# Variants of a minibinder against a Bacteroidales Arm DNA-binding domain-containing protein

The target is an Arm DNA-binding domain-containing protein from Bacteroidales.

Target sequence: MPTVVVRFETCKKAIGYGTVYYRIYKGHNRRMEFSSHLHLPTSSWDETTKTIRGEHPKACLFRAQMEADLRLLNRIITEDVTGRLTMGDMIAIFKHQRTIIK

Starting binder sequence: MSVEEKKERALRALREKLAYFKRQVDKVPVKELNEYKDFVIDEMLGGAEEAKEEILPLMSSEEEKAEFDRELDEIIKKANELVRRIEERARREQ

Predicted complex (target, then binder):
């Protein structure tokens, strides 16, 4: 069964900032990664727990968005009972169904 | 609209957005400067990613893609320079 993980990558052109990425693994040594469009200070990212730190409103919004995104991605994966969706299909479905929390 | 026109429109929009952020920074209260700088970089990185996702697939040559990437990188570099100025101001005025 495919899996999804979160990865944080620092930005070379904006020192001190990074972007949260979602990575899907399907099958042997196959993966695809795409941007969440969540851009935050590196200091706000806890790499050990893979979570967004802080209690200010923007951190709370980003944390809620990441949680909702992961729920949607996992739902797309589990509802593909026949395993017919490619990782690209899953990403396209996710992007179509994603709701941005404001 | 041609690919080149889409590219130039996107670059102009990002440059204008950064110029707007620069003009507004003097109106930002000192206690809000750290949040403002994070907002600025979030908006600029997001806009650059959206432009890449829309426009790179329409380009046929790797040289065109590399040039667009460099132009976007220059805009992001300037956004980061604004962030650094904001950080310095916050330290001085606190």
């Amino acid at each position: 069964m495919p899996t999804v993980v979160v990865r944080f990558e620092t930005c070379k052109k904006a020192i001190g900032y990074g972007t949260v990425y979602y990575r899907i693994y399907k099958g042997h040594n196959r993966r695809m990664e795409f941007s969440s469009h969540l851009h935050l200070p590196t200091s706000s990212w806890d790499e050990t727990t893979k979570t967004i730190r802080g209690e200010h409103p923007k951190a709370c919004l980003f944390r809620a968005q990441m949680e909702a995104d992961l729920r949607l991605l996992n739902r797309i994966i589990t509802e593909d009972v026949t395993g017919r969706l490619t990782m690209g299909d899953m990403i396209a479905i996710f992007k179509h169904q994603r709701t941005i929390i404001k | 609209m041609s690919v080149e026109e889409k590219k130039e429109r996107a670059l102009r929009a990002l440059r204008e957005k950064l110029a707007y952020f620069k003009r507004q920074v003097d109106k930002v209260p000192v206690k809000e400067l750290n949040e403002y700088k994070d907002f600025v970089i979030d908006e600029m990185l997001g806009g650059a990613e959206e432009a890449k996702e829309e426009i790179l697939p329409l380009m046929s040559s790797e040289e065109e893609k590399a040039e667009f990437d460099r132009e976007l990188d220059e805009i992001i570099k300037k956004a980061n320079e604004l962030v650094r100025r904001i950080e310095e101001r916050a330290r001085r005025e606190q």

All structures and effects on binding are computational predictions, not measurements.

## Leu45Thr/Glu49Thr

Once Leu45Thr/Glu49Thr is introduced into the binder, the predicted interaction weakens sharply. In the starting design, Leu45 rests against target His39, while Glu49 hydrogen-bonds to target Ser35, His37 and His39. The mutant cannot be placed reliably, but threonine is plausibly too short for either role. The starting design remains the current lead.

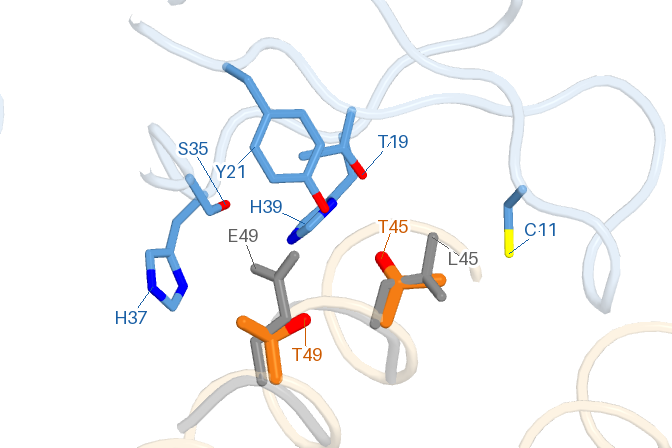
Leu45Thr/Glu49Thr is overlaid on the earlier pose near target Ser35, His37 and His39, with old side chains gray, new ones orange and target residues blue. These views use one predicted model apiece and draw its polar contacts as dashes; only those that persist from model to model count as bonds in the text.

## Ile41Val/Glu49Asp/Glu53Ser

The Ile41Val/Glu49Asp/Glu53Ser mutant is predicted to bind less avidly than the current lead. Binder Ile41 lies against target Ala14 and Tyr17, and binder Glu49 and Glu53 both hydrogen-bond to target His37. Each change shortens a side chain, so lost reach may matter, although the new pose is uncertain and the effects cannot be separated.

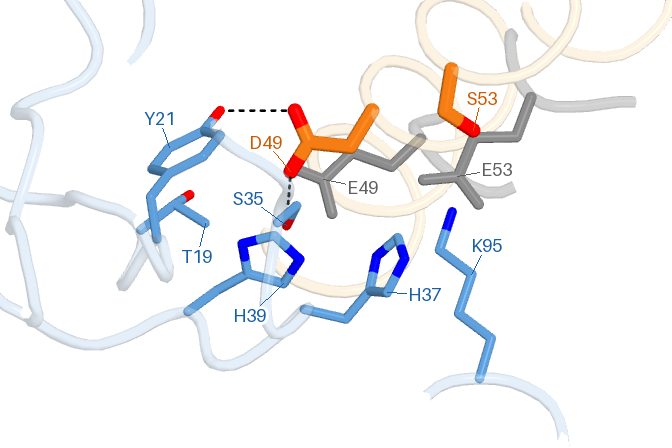
Glu49Asp and Glu53Ser are shown with target Ser35, His37 and His39.

## Ile41Tyr/Glu49Tyr

The modelled interaction between the target and the Ile41Tyr/Glu49Tyr mutant suffers greatly. Bulky rings replace both the aliphatic side chain beside target Tyr17 and the carboxylate that engages the target histidines. No dependable binding mode emerges, leaving crowding and lost hydrogen bonds as possible causes.

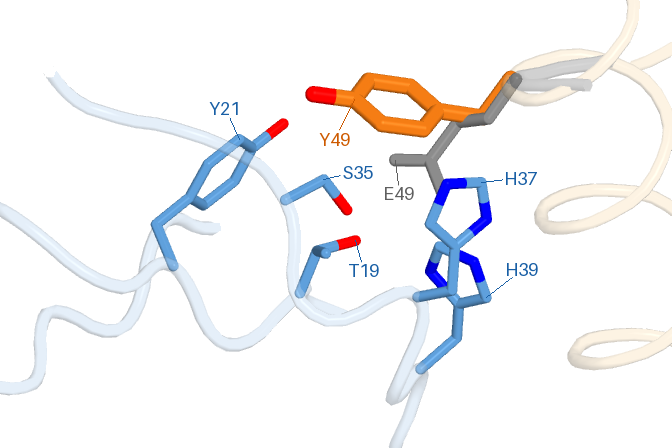
Glu49Tyr is overlaid on the earlier pose beside target Ser35, His37 and His39.

## Leu45Val/Asp73Asn

With Leu45Val/Asp73Asn in place, computed binding weakens markedly. Valine shortens the binder side chain that meets target His39, while asparagine removes a negative charge from the binder's third helix, next to target Lys13. Either could contribute, but the complex is too poorly defined to tell.

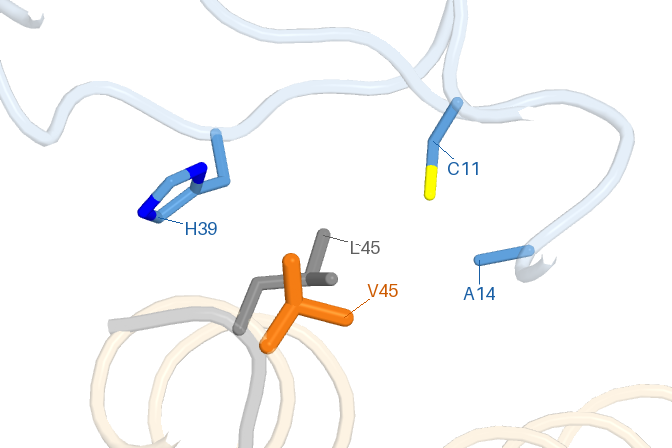
Leu45Val is superimposed on the earlier pose near target Cys11, Ala14 and His39.

## Asp42Glu

The Asp42Glu mutant is expected to bind far more avidly than the current lead. On the binder's second helix, Asp42 touches target His39 and forms a salt bridge with target Lys58. Glu42 keeps the His39 contact but exchanges the salt bridge for packing against target Leu40 and a hydrogen bond to target His56. A backbone hydrogen bond between binder Gly46 and target His39 also disappears.

The extra methylene apparently carries the same charge to a better site, outweighing these losses. This mutant becomes the current lead.

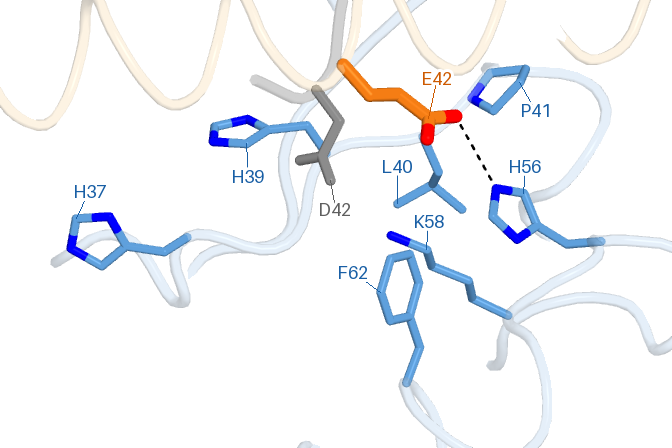
Asp42Glu is shown with target His39, Leu40, His56 and Lys58.

## Asp73Tyr

The predicted interaction of the Asp73Tyr mutant with the target suffers severely. Binder Asp73 sits against Lys13 in a target loop. Although the mutant's placement is unresolved, this single change suggests that a small acid suits the neighboring lysine much better than a large neutral ring does.

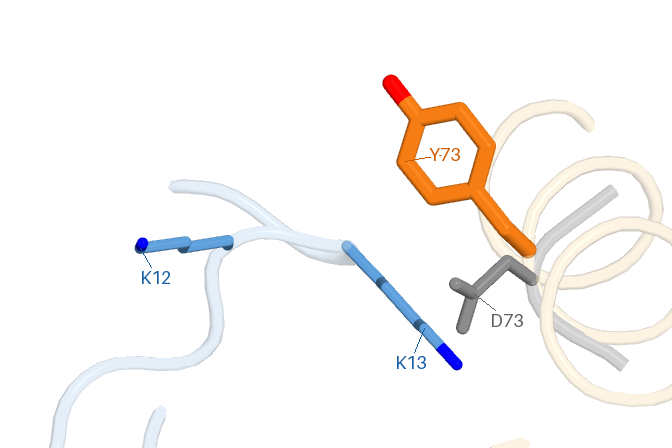
Asp73Tyr appears beside target Lys12 and Lys13.

## Leu45Asn/Glu53Gln

Once Leu45Asn/Glu53Gln is introduced, modelled binding weakens substantially. A polar amide replaces the binder leucine against target His39, and the binder glutamate bonded to target His37 loses its charge. Glutamine can still form hydrogen bonds, so lost nonpolar packing is a plausible cause, but there is no trustworthy pose to confirm it.

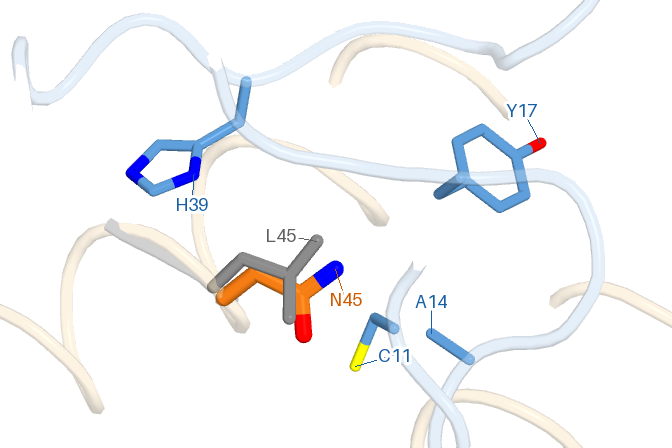
Leu45Asn is overlaid on the earlier pose among target Cys11, Ala14, Tyr17 and His39.

## Glu53Ala/Ile76Gln

The Glu53Ala/Ile76Gln mutant is predicted to bind much less avidly than the current lead. Alanine cannot reproduce the hydrogen bond from binder Glu53 to target His37, and glutamine puts a polar group where binder Ile76 meets target Lys13. Both changes may be costly, though the resulting arrangement is unclear.

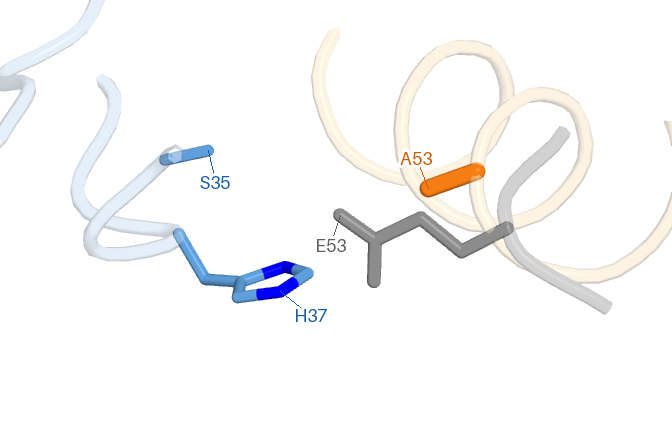
Glu53Ala is placed on the earlier pose next to target Ser35 and His37.

## Glu35Asp/Leu45Val/Glu53Asp

The computed interaction between the target and the Glu35Asp/Leu45Val/Glu53Asp mutant suffers heavily. In the current lead, these binder positions contact target Pro57, His39 and His37, respectively. Each change preserves chemical character while removing a carbon, which suggests that length or shape matters at one or more of them. The mutant's own contacts cannot be assigned.

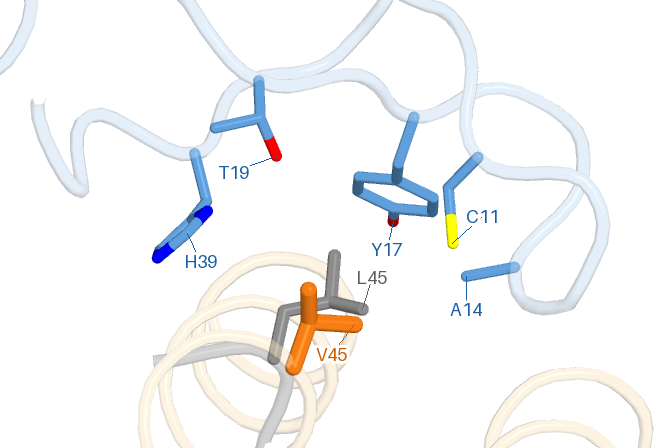
Leu45Val is shown with target Cys11, Ala14, Tyr17 and His39.

## Glu49Asn

When Glu49Asn is introduced alone, the predicted interaction weakens greatly. Asparagine is shorter than glutamate and uncharged, so it probably cannot span target Ser35, His37 and His39 in the same way. No reliable pose is obtained, but the result isolates binder position 49 as sensitive in its own right.

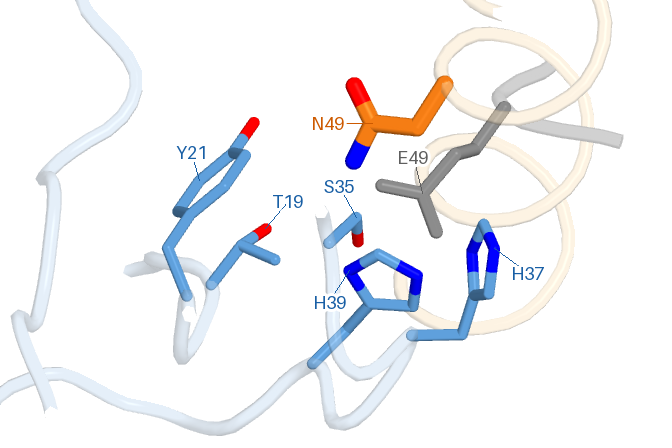
Glu49Asn appears with target Thr19, Tyr21, Ser35, His37 and His39.

## Gly46Tyr/Glu49Tyr

The Gly46Tyr/Glu49Tyr mutant is expected to bind far less avidly than the current lead. Binder Gly46 only grazes target His39, and a tyrosine there may not fit. The hydrogen-bonding carboxylate of binder Glu49 is removed too, however, and without a settled pose crowding remains conjecture.

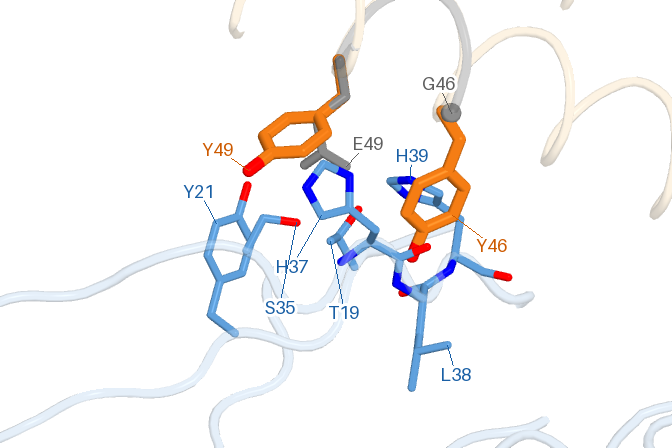
Gly46Tyr/Glu49Tyr is overlaid on the earlier pose near target Ser35, His37, Leu38 and His39.

## Glu42Asn/Leu45Met

Modelled binding of the Glu42Asn/Leu45Met mutant suffers markedly. Binder Asn42 hydrogen-bonds to the backbone of target His39 but no longer reaches target Leu40 or His56. Binder Met45 extends beyond His39 to target Cys11, Tyr17 and Gly18, and binder Glu49 adds packing against target Ser35. Meanwhile, binder Glu35 leaves target Pro57, and binder Asp38 loses its packing with target Tyr17 and Pro41.

The losses around the shortened residue 42 seem to outweigh whatever methionine offers. The current lead still carries only Asp42Glu.

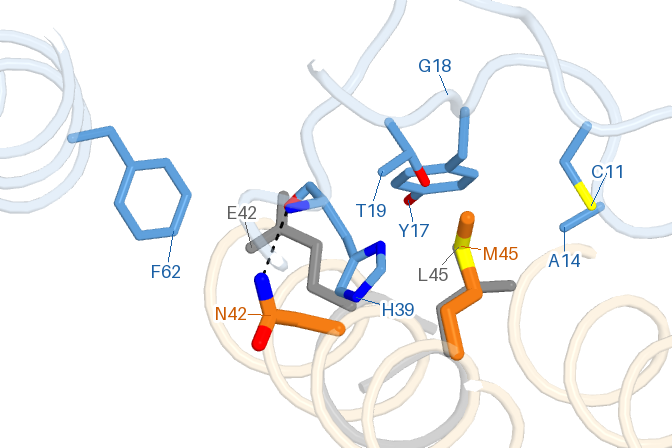
Glu42Asn/Leu45Met is shown among target Cys11, Tyr17, Gly18 and His39.

## Lys37Leu/Glu42Gln

Once Lys37Leu/Glu42Gln is introduced, the computed interaction weakens sharply. Binder Lys37 makes only marginal contact with target Tyr17, whereas binder Glu42 hydrogen-bonds to target His56. Glutamine retains glutamate's length, hinting that charge also matters at position 42, but the accompanying change and an uncertain pose limit that inference.

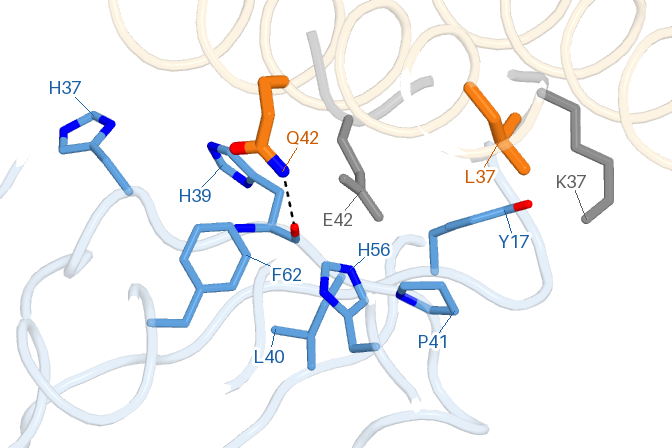
Lys37Leu/Glu42Gln appears with target Tyr17, His39, Leu40 and His56.

## Asp38Ile

The Asp38Ile mutant is predicted to bind much less avidly than the current lead. Binder Asp38 hydrogen-bonds to target Tyr17 and nestles against both that ring and target Pro41. The mutant has no well-defined placement, and the likeliest explanation is that isoleucine's nonpolar side chain cannot supply the hydrogen bond.

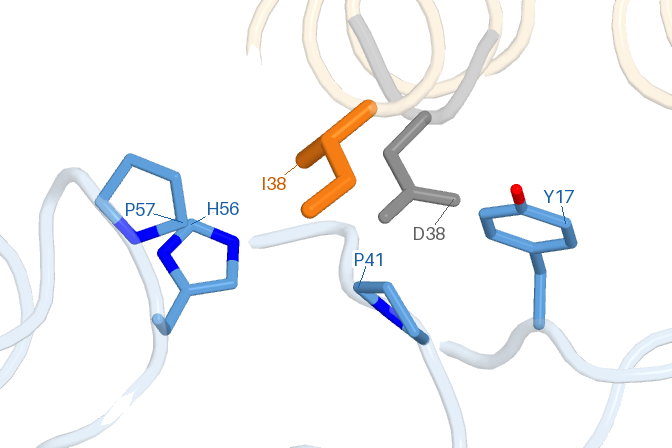
Asp38Ile is shown with target Tyr17, Pro41, His56 and Pro57.

## Met44Gln/Ile76Tyr

The predicted interaction between the target and the Met44Gln/Ile76Tyr mutant suffers greatly. Binder position 44 makes no consistent target contact before or after, and Tyr76 lies against target Lys13 as isoleucine does. Binder Asn80 gains a hydrogen bond to that lysine's backbone, but binder Ile41 and Asn80 both lose touch with target Ala14, and binder Glu42 loses its bond to target His56. These scattered losses suggest a shifted interface, which either change could cause.

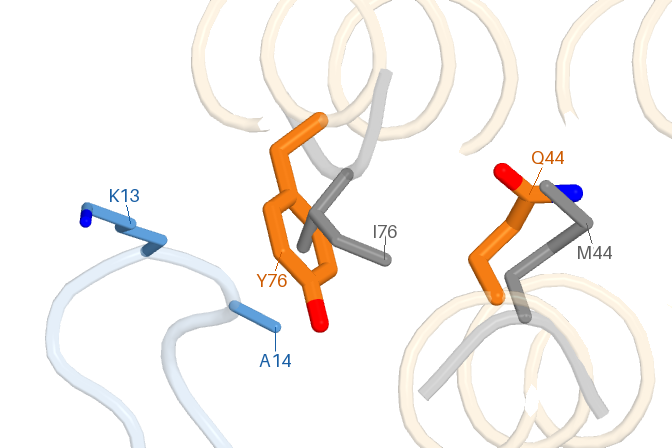
Met44Gln/Ile76Tyr is shown with target Lys13 and Ala14.

## Ile41Ala/Ile76Phe

With Ile41Ala/Ile76Phe in place, the modelled interaction strengthens. Binder Ala41 still touches target Tyr17 but gives up target Ala14, which binder Phe76 now covers along with target Lys13. Binder Leu45 gains contact with target Cys11 and Gly18, and binder Asp69 forms a backbone hydrogen bond with target Lys13. Binder Asp73 and Asn80 lose their packing against target Lys13 and Ala14, respectively.

Less bulk at one position and a nonpolar ring at the other may let this target loop settle more closely, although neither change is tested alone. Both join Asp42Glu in the current lead.

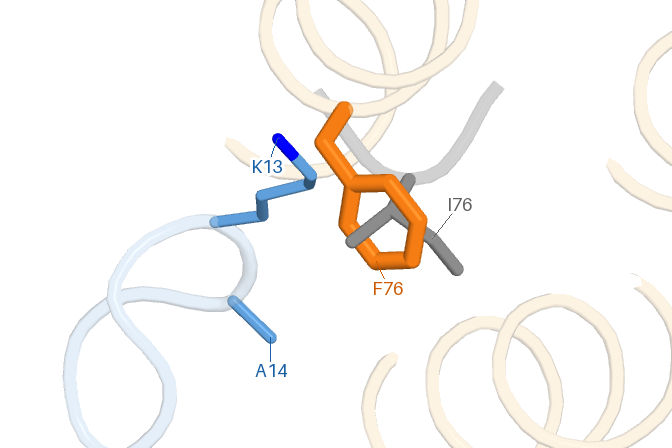
Ile76Phe appears beside target Lys13 and Ala14.

## Glu35Asp/Leu45Met/Gly46Ala

The Glu35Asp/Leu45Met/Gly46Ala mutant is expected to bind more avidly than the current lead. Binder Glu35 has no stable target contact in that lead, whereas Asp35 meets target Pro57. Binder Met45 keeps leucine's contacts with target Cys11, Ala14, Gly18 and His39 and adds target Tyr17. Binder Ala46, like glycine, only brushes target His39. At target His37, binder Glu53 gains packing while binder Glu49 loses a hydrogen bond.

Flexible methionine plausibly fills this patch more fully. However, Leu45Met and Glu35Asp each also occur in an earlier, unfavorable combination, so the credit belongs to the set. All three changes are carried forward.

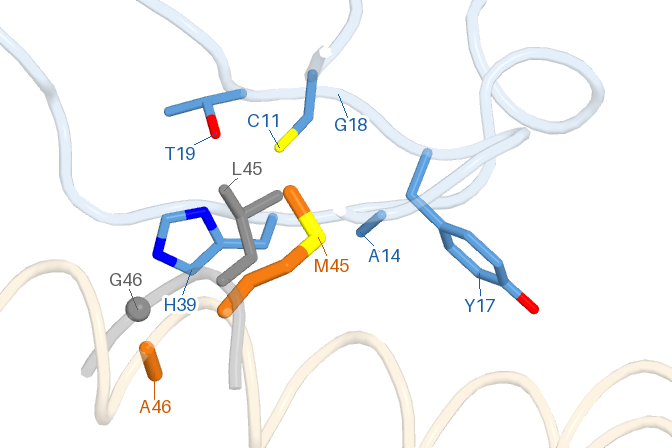
Leu45Met and Gly46Ala are shown among target Cys11, Ala14, Tyr17, Gly18 and His39.

## Glu42Asp/Asn80Trp

Computed binding of the Glu42Asp/Asn80Trp mutant suffers severely. In the current lead, binder Asn80 hydrogen-bonds to the backbone of target Lys13 and Ile15, an arrangement that bulky tryptophan is unlikely to reproduce. Glu42Asp also reverses the earlier favorable extension toward target His56. Either could explain the result, and the mutant cannot be positioned with confidence. Neither change is kept.

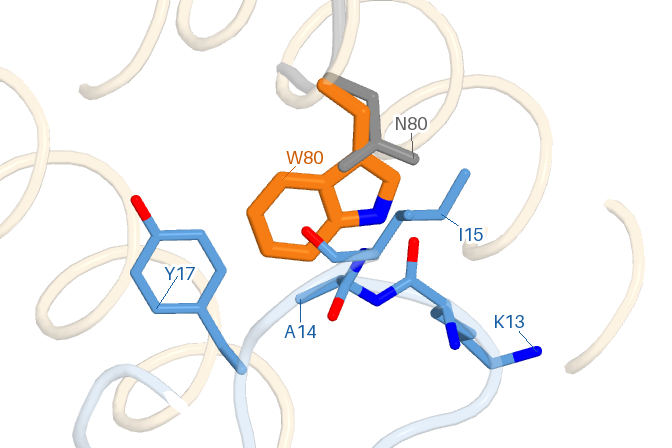
Asn80Trp is overlaid on the earlier pose near target Lys13, Ala14, Ile15 and Tyr17.

## Glu35Asp/Ile41Ala/Asp42Glu/Leu45Met/Gly46Ala/Ile76Phe

The best design of the series combines these six changes. Its predicted binding is far better than that of the starting design, and its interface is modelled with confidence.

Final binder sequence: MSVEEKKERALRALREKLAYFKRQVDKVPVKELNDYKDFVAEEMMAGAEEAKEEILPLMSSEEEKAEFDRELDEIFKKANELVRRIEERARREQ

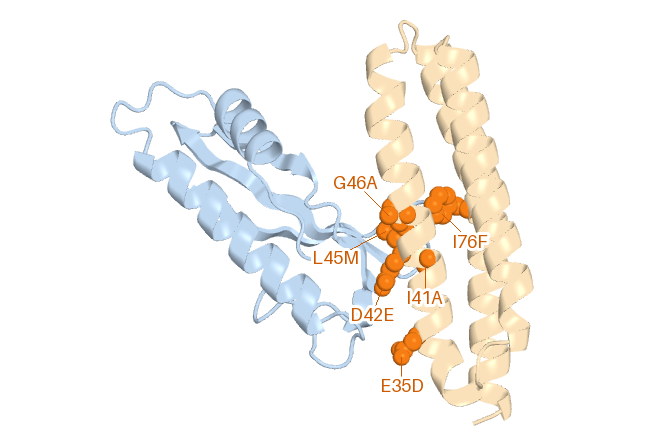
The final complex is shown with the target pale blue, the binder pale orange and side chains that differ from the start as orange spheres.

## What the target wants from a binder

The predictions favor acidic side chains of the appropriate length along the binder's second helix. Asp38 bonds to target Tyr17, Glu42 reaches target Leu40 and His56, and Glu49 engages target Ser35 and His39. Single changes support all three choices. Binder Glu53, bonded to target His37, also appears worth keeping, although it is altered only in combinations.

Among these acids, the favored design places a long nonpolar side chain, Met45, against the target patch formed by Cys11, Ala14, Tyr17, Gly18 and His39. Small alanines occupy binder positions 41 and 46, and binder Asp35 touches target Pro57. These preferences rest on grouped changes.

On the third helix, the predictions favor residues that complement the target loop from Lys13 to Ile15. Binder Asp69 and Asp73 form salt bridges with the lysine, Leu72 and Phe76 provide nonpolar packing, and Asn80 bonds to the loop's backbone.

The clearest changes to avoid are isoleucine at binder position 38, aspartate at 42, asparagine at 49 and tyrosine at 73. With less certainty, the predictions also disfavor neutral amides at 42, short or polar residues at 45, tyrosine at 41 or 46, glutamine or tyrosine at 76, and tryptophan at 80.